Biochemist: The target is a YdhG-like domain-containing protein from Furfurilactobacillus siliginis: MKLADVVTTYIESFDEPVRSRLEAVRALVHQLVPDVTEKIGYQMPAFVDQGRNLIYIGGFKDHLGVFPGVVDDQFAEYRTGKGTLQFKNNVPLPMDVIAQVVKAKHSALLKK

The starting binder is an antibody Fv: VH: QVQLVESGPEMRKPGESLKISCKTSGYTEEIDRDAWVRQLPGKGLQWMGIIYIDSPNKRYHPSVQGHVTMSTDSSLTTAYLQWSSLKASDTGIYYCAREEMPFDEGKEVISWGQGTLVTVSS VL: DIQLTQSPDSLAVSLGERATINCKSSQSLDEFEGVDFTIAWYQHKSGQPPKLLFFWGSNRESGVSDRFSGSGSGTDFTLTIDNLQAEDVALYYCQHILGFSYNFGQGTKLEIK

Where do they meet?

Structural biologist: Mainly along the target's strands and loops, at Lys39 to Met44, Phe60 to Phe67 and Gly81 to Gln86. Target residues have no prefix, while H: and L: mark the binder's heavy and light chains, each numbered sequentially. All structures and outcomes here are computed predictions about the interface, not measurements.

Biochemist: H:Glu30 touches Phe60, His63, Phe67 and Thr84 and hydrogen-bonds to His63 and Gln86. H:Arg33 touches Tyr42, and H:Met101 touches Tyr42 and Tyr56. What is the expected outcome of combining H:Glu30Thr, H:Arg33Asn and H:Met101Tyr?

Structural biologist: Probably diminished binding compared with the parent, meaning the best design so far. No reliable pose emerges. Threonine may be unable to keep those hydrogen bonds, but no single change can be blamed.

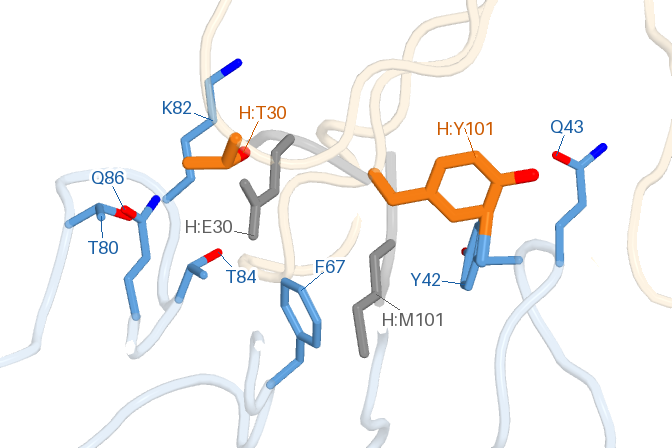
H:Glu30Thr and H:Met101Tyr near Tyr42, Phe67 and Gln86, with old side chains gray, new ones orange and target residues blue. Dashes in these pictures mark polar contacts in a single prediction; the description keeps to bonds found in a majority of the models.

Biochemist: Does H:Met101Ile alone, at that CDR-H3 contact with Tyr42 and Tyr56, reduce affinity?

Structural biologist: No, predicted affinity stays about level, and the parent is kept. Isoleucine retains Tyr42 and loses Tyr56, but H:Phe103 picks up that ring, which may compensate.

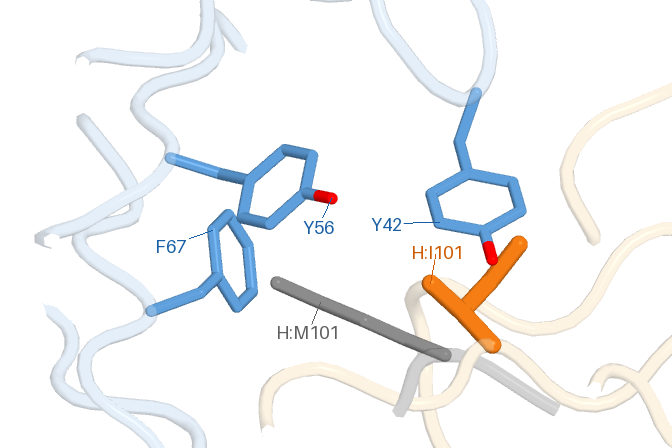
H:Met101Ile with Tyr42, Tyr56 and Phe67.

Biochemist: In CDR-H1, H:Glu29 lies against Gly81 and Lys82, hydrogen-bonding to Thr84 and the Lys82 backbone. Does H:Glu29Tyr make the association less stable?

Structural biologist: Yes, it is predicted to be less stable, with a pose too uncertain to read. A bulky ring probably cannot replace a carboxylate that accepts hydrogen bonds from this loop.

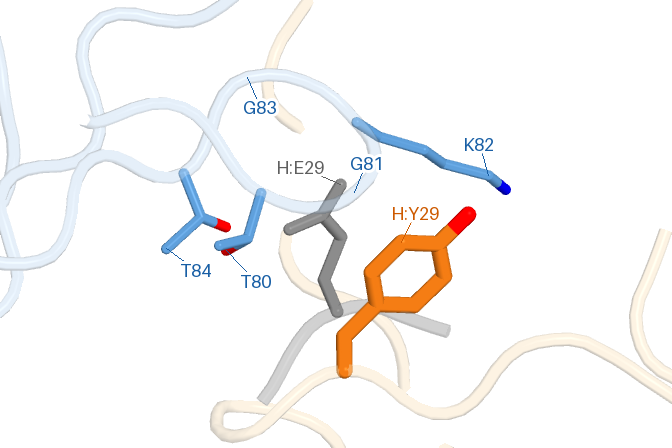
H:Glu29Tyr beside the target loop from Thr80 to Thr84.

Biochemist: H:Glu30Gly and H:Arg33Ile alter the contacts with His63, Gln86 and Tyr42, while L:Gly34Trp replaces a residue bonded backbone to backbone with Ile40. By your best estimate, does this set strengthen, weaken or preserve binding?

Structural biologist: Weakens, by this estimate. The binder cannot be placed with confidence. Removing the acid at H:30 is one plausible cause, though the changes are not separated.

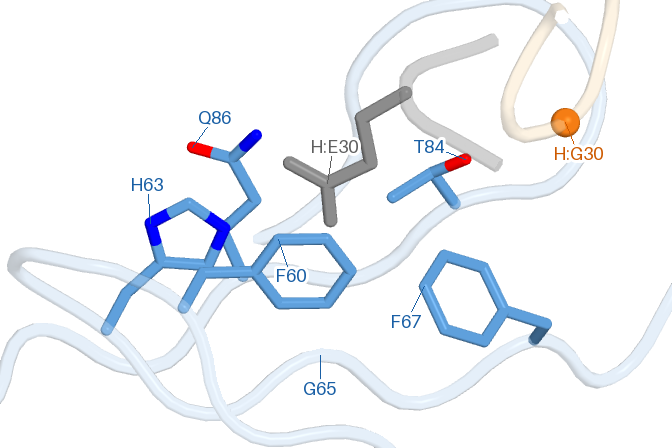
H:Glu30Gly laid onto the parent's pose, near Phe60, His63 and Gln86.

Biochemist: In CDR-H2, H:Tyr52 touches Gln43 and H:Asn57 has no consistent partner. What should we expect from H:Tyr52Val and H:Asn57Leu, together with L:Gly34Asn at the Ile40 backbone bond?

Structural biologist: Probably greatly improved binding, and this becomes the parent. H:Val52 keeps Gln43 and adds Phe60, H:Leu57 meets Tyr10 and Phe14, and L:Asn34 retains the backbone bond. H:Pro56 also settles against Phe14 and Phe60. Covering this aromatic patch with aliphatic side chains likely helps, though the credit belongs to the set.

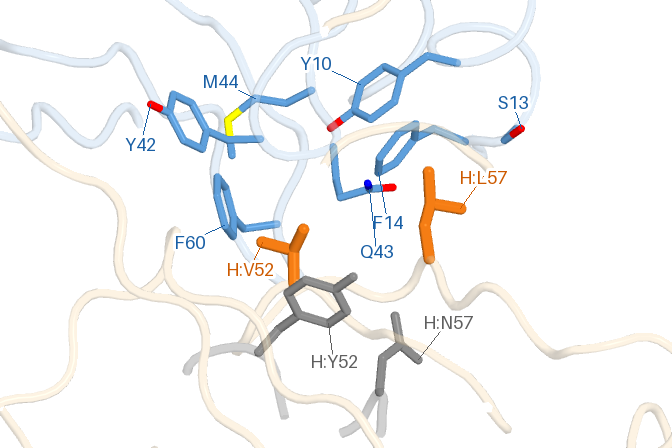
H:Tyr52Val and H:Asn57Leu with Tyr10, Phe14, Gln43 and Phe60.

Biochemist: L:Gly99 in CDR-L3 makes only a backbone hydrogen bond to Gln43. Does L:Gly99Tyr reduce affinity?

Structural biologist: No, it raises predicted affinity and is carried forward. The bond survives, and the ring rests against Val6, Ile40 and Gln43. Filling that space apparently outweighs a lost hydrogen bond between H:Glu108 and Tyr42.

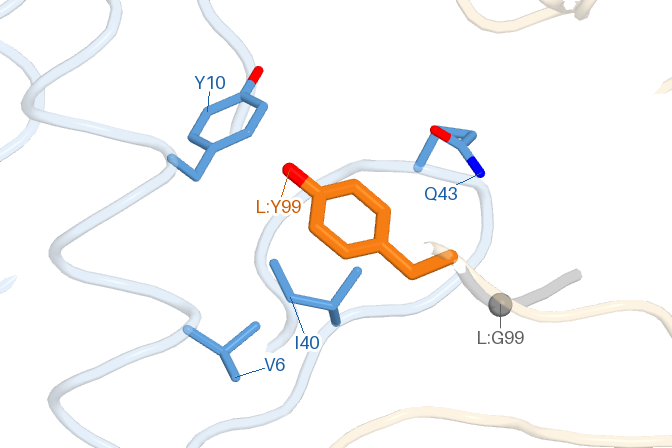
L:Gly99Tyr with Val6, Ile40 and Gln43.

Biochemist: H:Glu30 now touches Phe60, His63 and Gln86, hydrogen-bonding to the latter two. Does H:Glu30Asp destabilize the association?

Structural biologist: No, modelled stability is about the same, so the parent stands. Aspartate keeps Phe60 and both hydrogen bonds, suggesting that the carboxylate matters more than side-chain length.

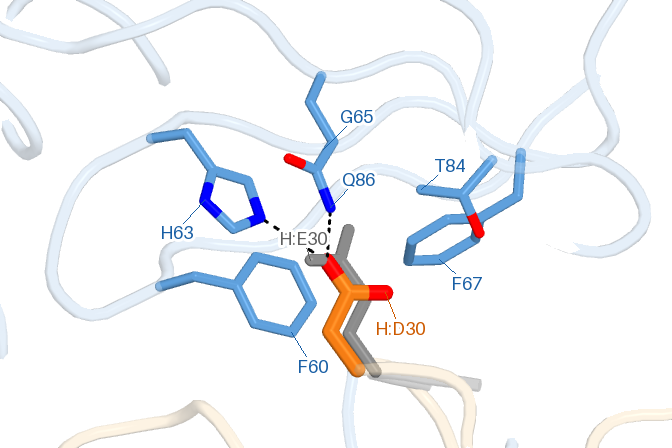
H:Glu30Asp with Phe60, His63 and Gln86.

Biochemist: Suppose that same H:Glu30Asp comes with H:Ile31Val and L:Phe32Tyr. H:Ile31 touches Met44, Phe60 and Phe67, while L:Phe32 has no steady partner. Would you estimate that this strengthens, weakens or preserves binding?

Structural biologist: Strengthens, by this estimate, and all three changes enter the parent. H:Asp30 holds its bonds, H:Val31 keeps Met44 and Phe60, and L:Tyr32 reaches Leu3. Nearby, L:Glu33 gains a backbone bond with Met1. A closer fit of CDR-L1 to the target's N-terminus may explain the gain, but neither added change is tested alone.

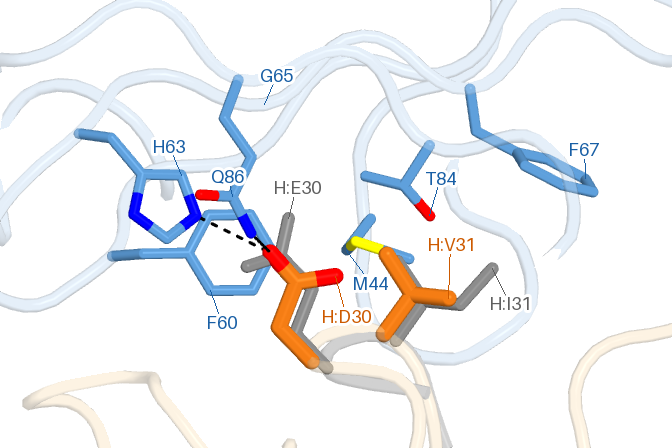
H:Glu30Asp and H:Ile31Val with Met44, Phe60, His63 and Gln86.

Biochemist: H:Pro56 sits against Phe14, Phe60 and Lys61, and H:Glu105 makes no lasting contact. L:Asn34 touches Lys2 and bonds to the backbones of Leu3 and Ile40. What is the expected outcome of H:Pro56Trp, H:Glu105Gly and L:Asn34Phe?

Structural biologist: Probably diminished binding. H:Trp56 keeps only Lys61. L:Phe34 touches Lys2 and Leu3 and retains the Ile40 bond, but its ring cannot hydrogen-bond to Leu3. Losing either that bond or the proline's aromatic contacts could be responsible.

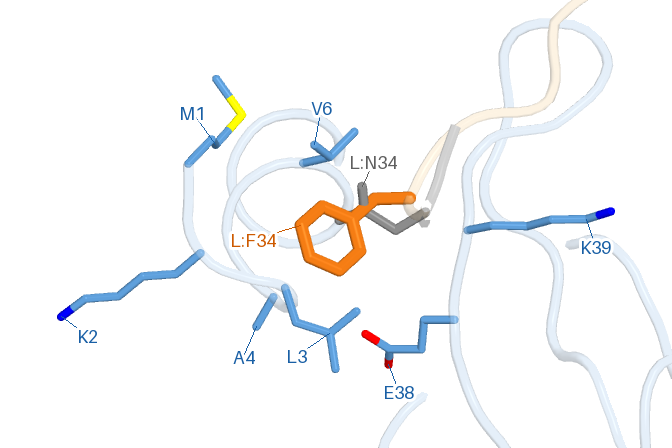
L:Asn34Phe with Met1, Lys2 and Leu3.

Biochemist: H:Asp30 bonds to His63 and Gln86, H:Pro56 covers the aromatic patch, and H:Glu100 just grazes Lys82. Do H:Asp30Tyr, H:Pro56Asn and H:Glu100Trp together reduce affinity?

Structural biologist: Yes, predicted affinity falls. Neither new ring finds a steady partner, and H:Asn56 only brushes Lys61. The likely cost is giving up both the acid's hydrogen bonds and the proline's nonpolar contacts.

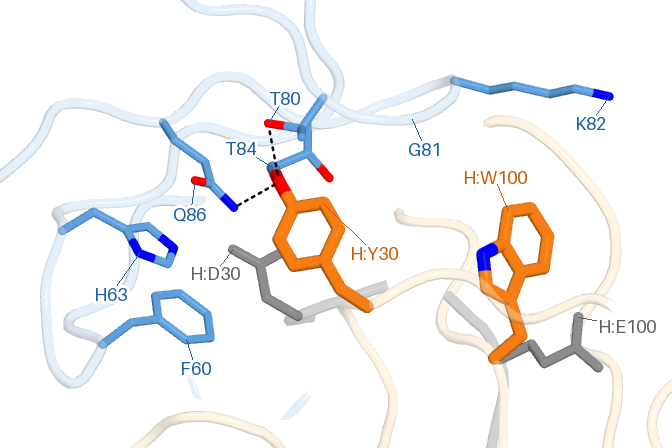
H:Asp30Tyr and H:Glu100Trp with His63, Lys82 and Gln86.

Biochemist: L:Asp30 skims Met1, and L:Tyr99 lies against Ile40 and Gln43. Do L:Asp30Ala and L:Tyr99Trp, with H:Pro56Thr at the aromatic patch, make the association less stable?

Structural biologist: Yes, it is computed to be less stable. L:Trp99 adds Val6 and Thr9, but L:Ala30 has no stable contact, and H:Thr56 leaves Phe60 and hardly reaches Phe14 or Lys61. Each proline replacement loosens that patch, which suggests that its compact, rigid ring matters, although other changes always accompany it.

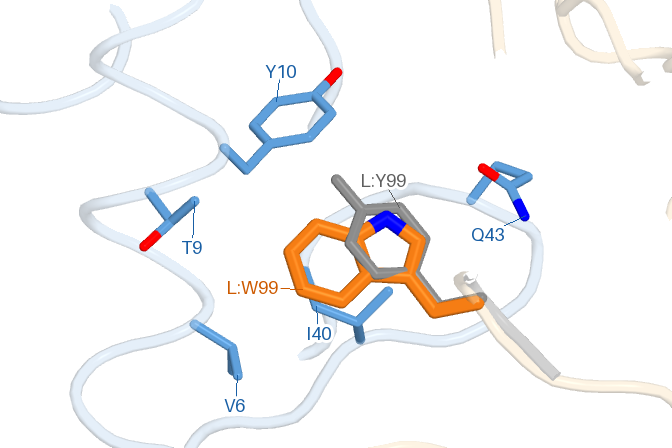
L:Tyr99Trp with Val6, Thr9, Ile40 and Gln43.

Biochemist: H:Tyr27 bonds to the Gly81 backbone, and L:Glu33 engages Met1 and Lys2. L:Asp36 forms a salt bridge with Lys39 and a backbone bond with Ile40. What is your estimate for H:Tyr27Leu, L:Glu33Asn and L:Asp36Pro: stronger, weaker or preserved binding?

Structural biologist: Much weaker, by this estimate. The binder shifts, H:Leu27 and L:Pro36 lose steady contact, and L:Asn33 merely grazes Gly51. L:Asn34 also loses its Ile40 bond. Proline has neither a charge nor a backbone NH, so it may disrupt pairing with this strand, though the other changes could contribute.

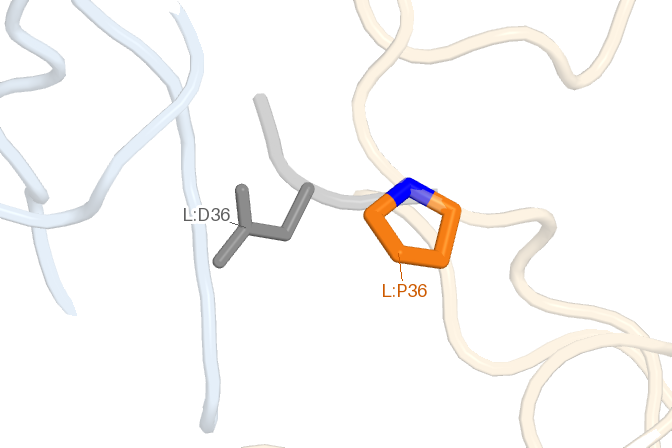
L:Asp36Pro, with the parent laid onto the new pose and no target residue near enough to draw.

Biochemist: H:Met101 now touches Tyr42, Tyr56 and Phe67. What do you expect from H:Met101Leu?

Structural biologist: Probably diminished binding. Leucine keeps only Tyr42, and H:Pro102 loses that ring. Unbranched methionine seems to reach farther among the aromatics. Isoleucine is tolerated in the starting design, but there H:Phe103 takes over Tyr56, and no such compensation appears here.

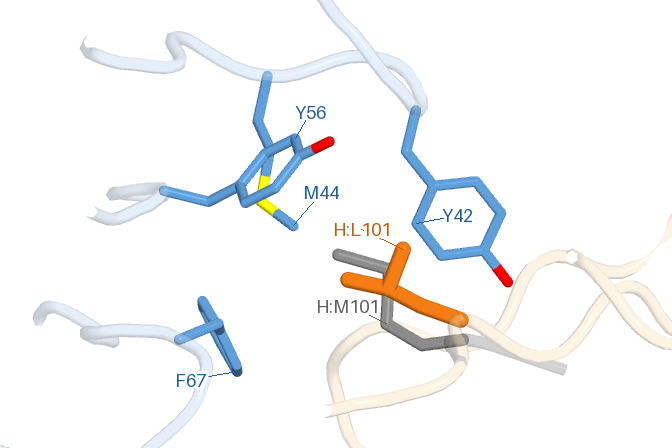
H:Met101Leu with Tyr42, Tyr56 and Phe67.

Biochemist: Does L:Tyr99Gly, removing the ring beside Ile40 and Gln43, reduce affinity?

Structural biologist: Yes, it reduces predicted affinity. The backbone bond to Gln43 remains, but the ring's contacts disappear, as do some CDR-L1 contacts with Met1 and Leu3. This reversal supports a role for the side chain itself.

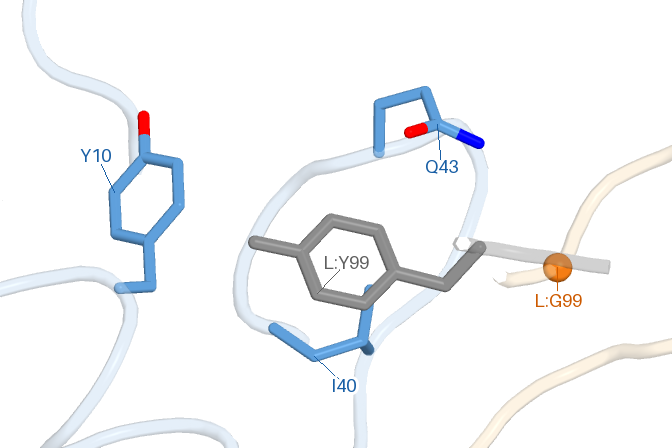
L:Tyr99Gly with Tyr10, Ile40 and Gln43.

Biochemist: Which design is best overall?

Structural biologist: The one carrying H:Glu30Asp, H:Ile31Val, H:Tyr52Val, H:Asn57Leu, L:Phe32Tyr, L:Gly34Asn and L:Gly99Tyr. Its interface is confidently modelled, and it is predicted to bind far better than the start: VH: QVQLVESGPEMRKPGESLKISCKTSGYTEDVDRDAWVRQLPGKGLQWMGIIVIDSPLKRYHPSVQGHVTMSTDSSLTTAYLQWSSLKASDTGIYYCAREEMPFDEGKEVISWGQGTLVTVSS VL: DIQLTQSPDSLAVSLGERATINCKSSQSLDEYENVDFTIAWYQHKSGQPPKLLFFWGSNRESGVSDRFSGSGSGTDFTLTIDNLQAEDVALYYCQHILYFSYNFGQGTKLEIK

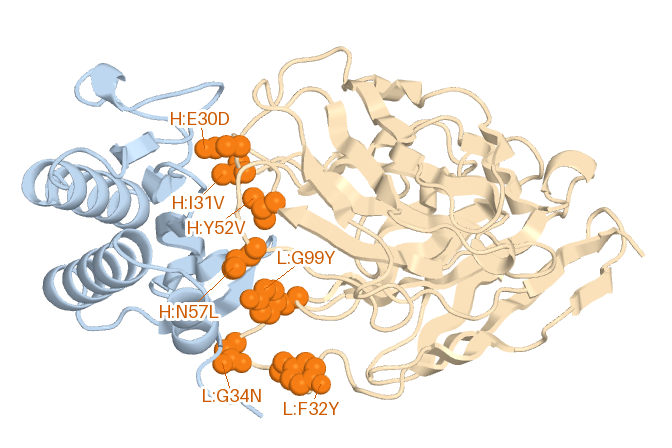
The whole final complex, with the target pale blue, the binder pale orange and side chains that differ from the start as orange spheres.

Biochemist: So what does this target want from a binder?

Structural biologist: The predictions favor nonpolar cover for its aromatics: H:Val52, H:Pro56 and H:Leu57 over Tyr10, Phe14 and Phe60, and a long, flexible H:Met101 among Tyr42, Tyr56 and Phe67. They also favor tyrosine at L:99 against Ile40 and Gln43.

For polar contacts, they favor glutamate at H:29 by the Lys82 loop and either acid at H:30 for His63 and Gln86. In CDR-L1, they favor L:Tyr32 and L:Asn34 near Leu3, L:Asp36 by Lys39, and a backbone free to pair with Met1 and Ile40.

They disfavor tyrosine at H:29, leucine at H:101 and glycine at L:99. Less certainly, since the evidence comes from combined changes, they argue against removing the H:30 acid, replacing H:Pro56 or putting proline at L:36.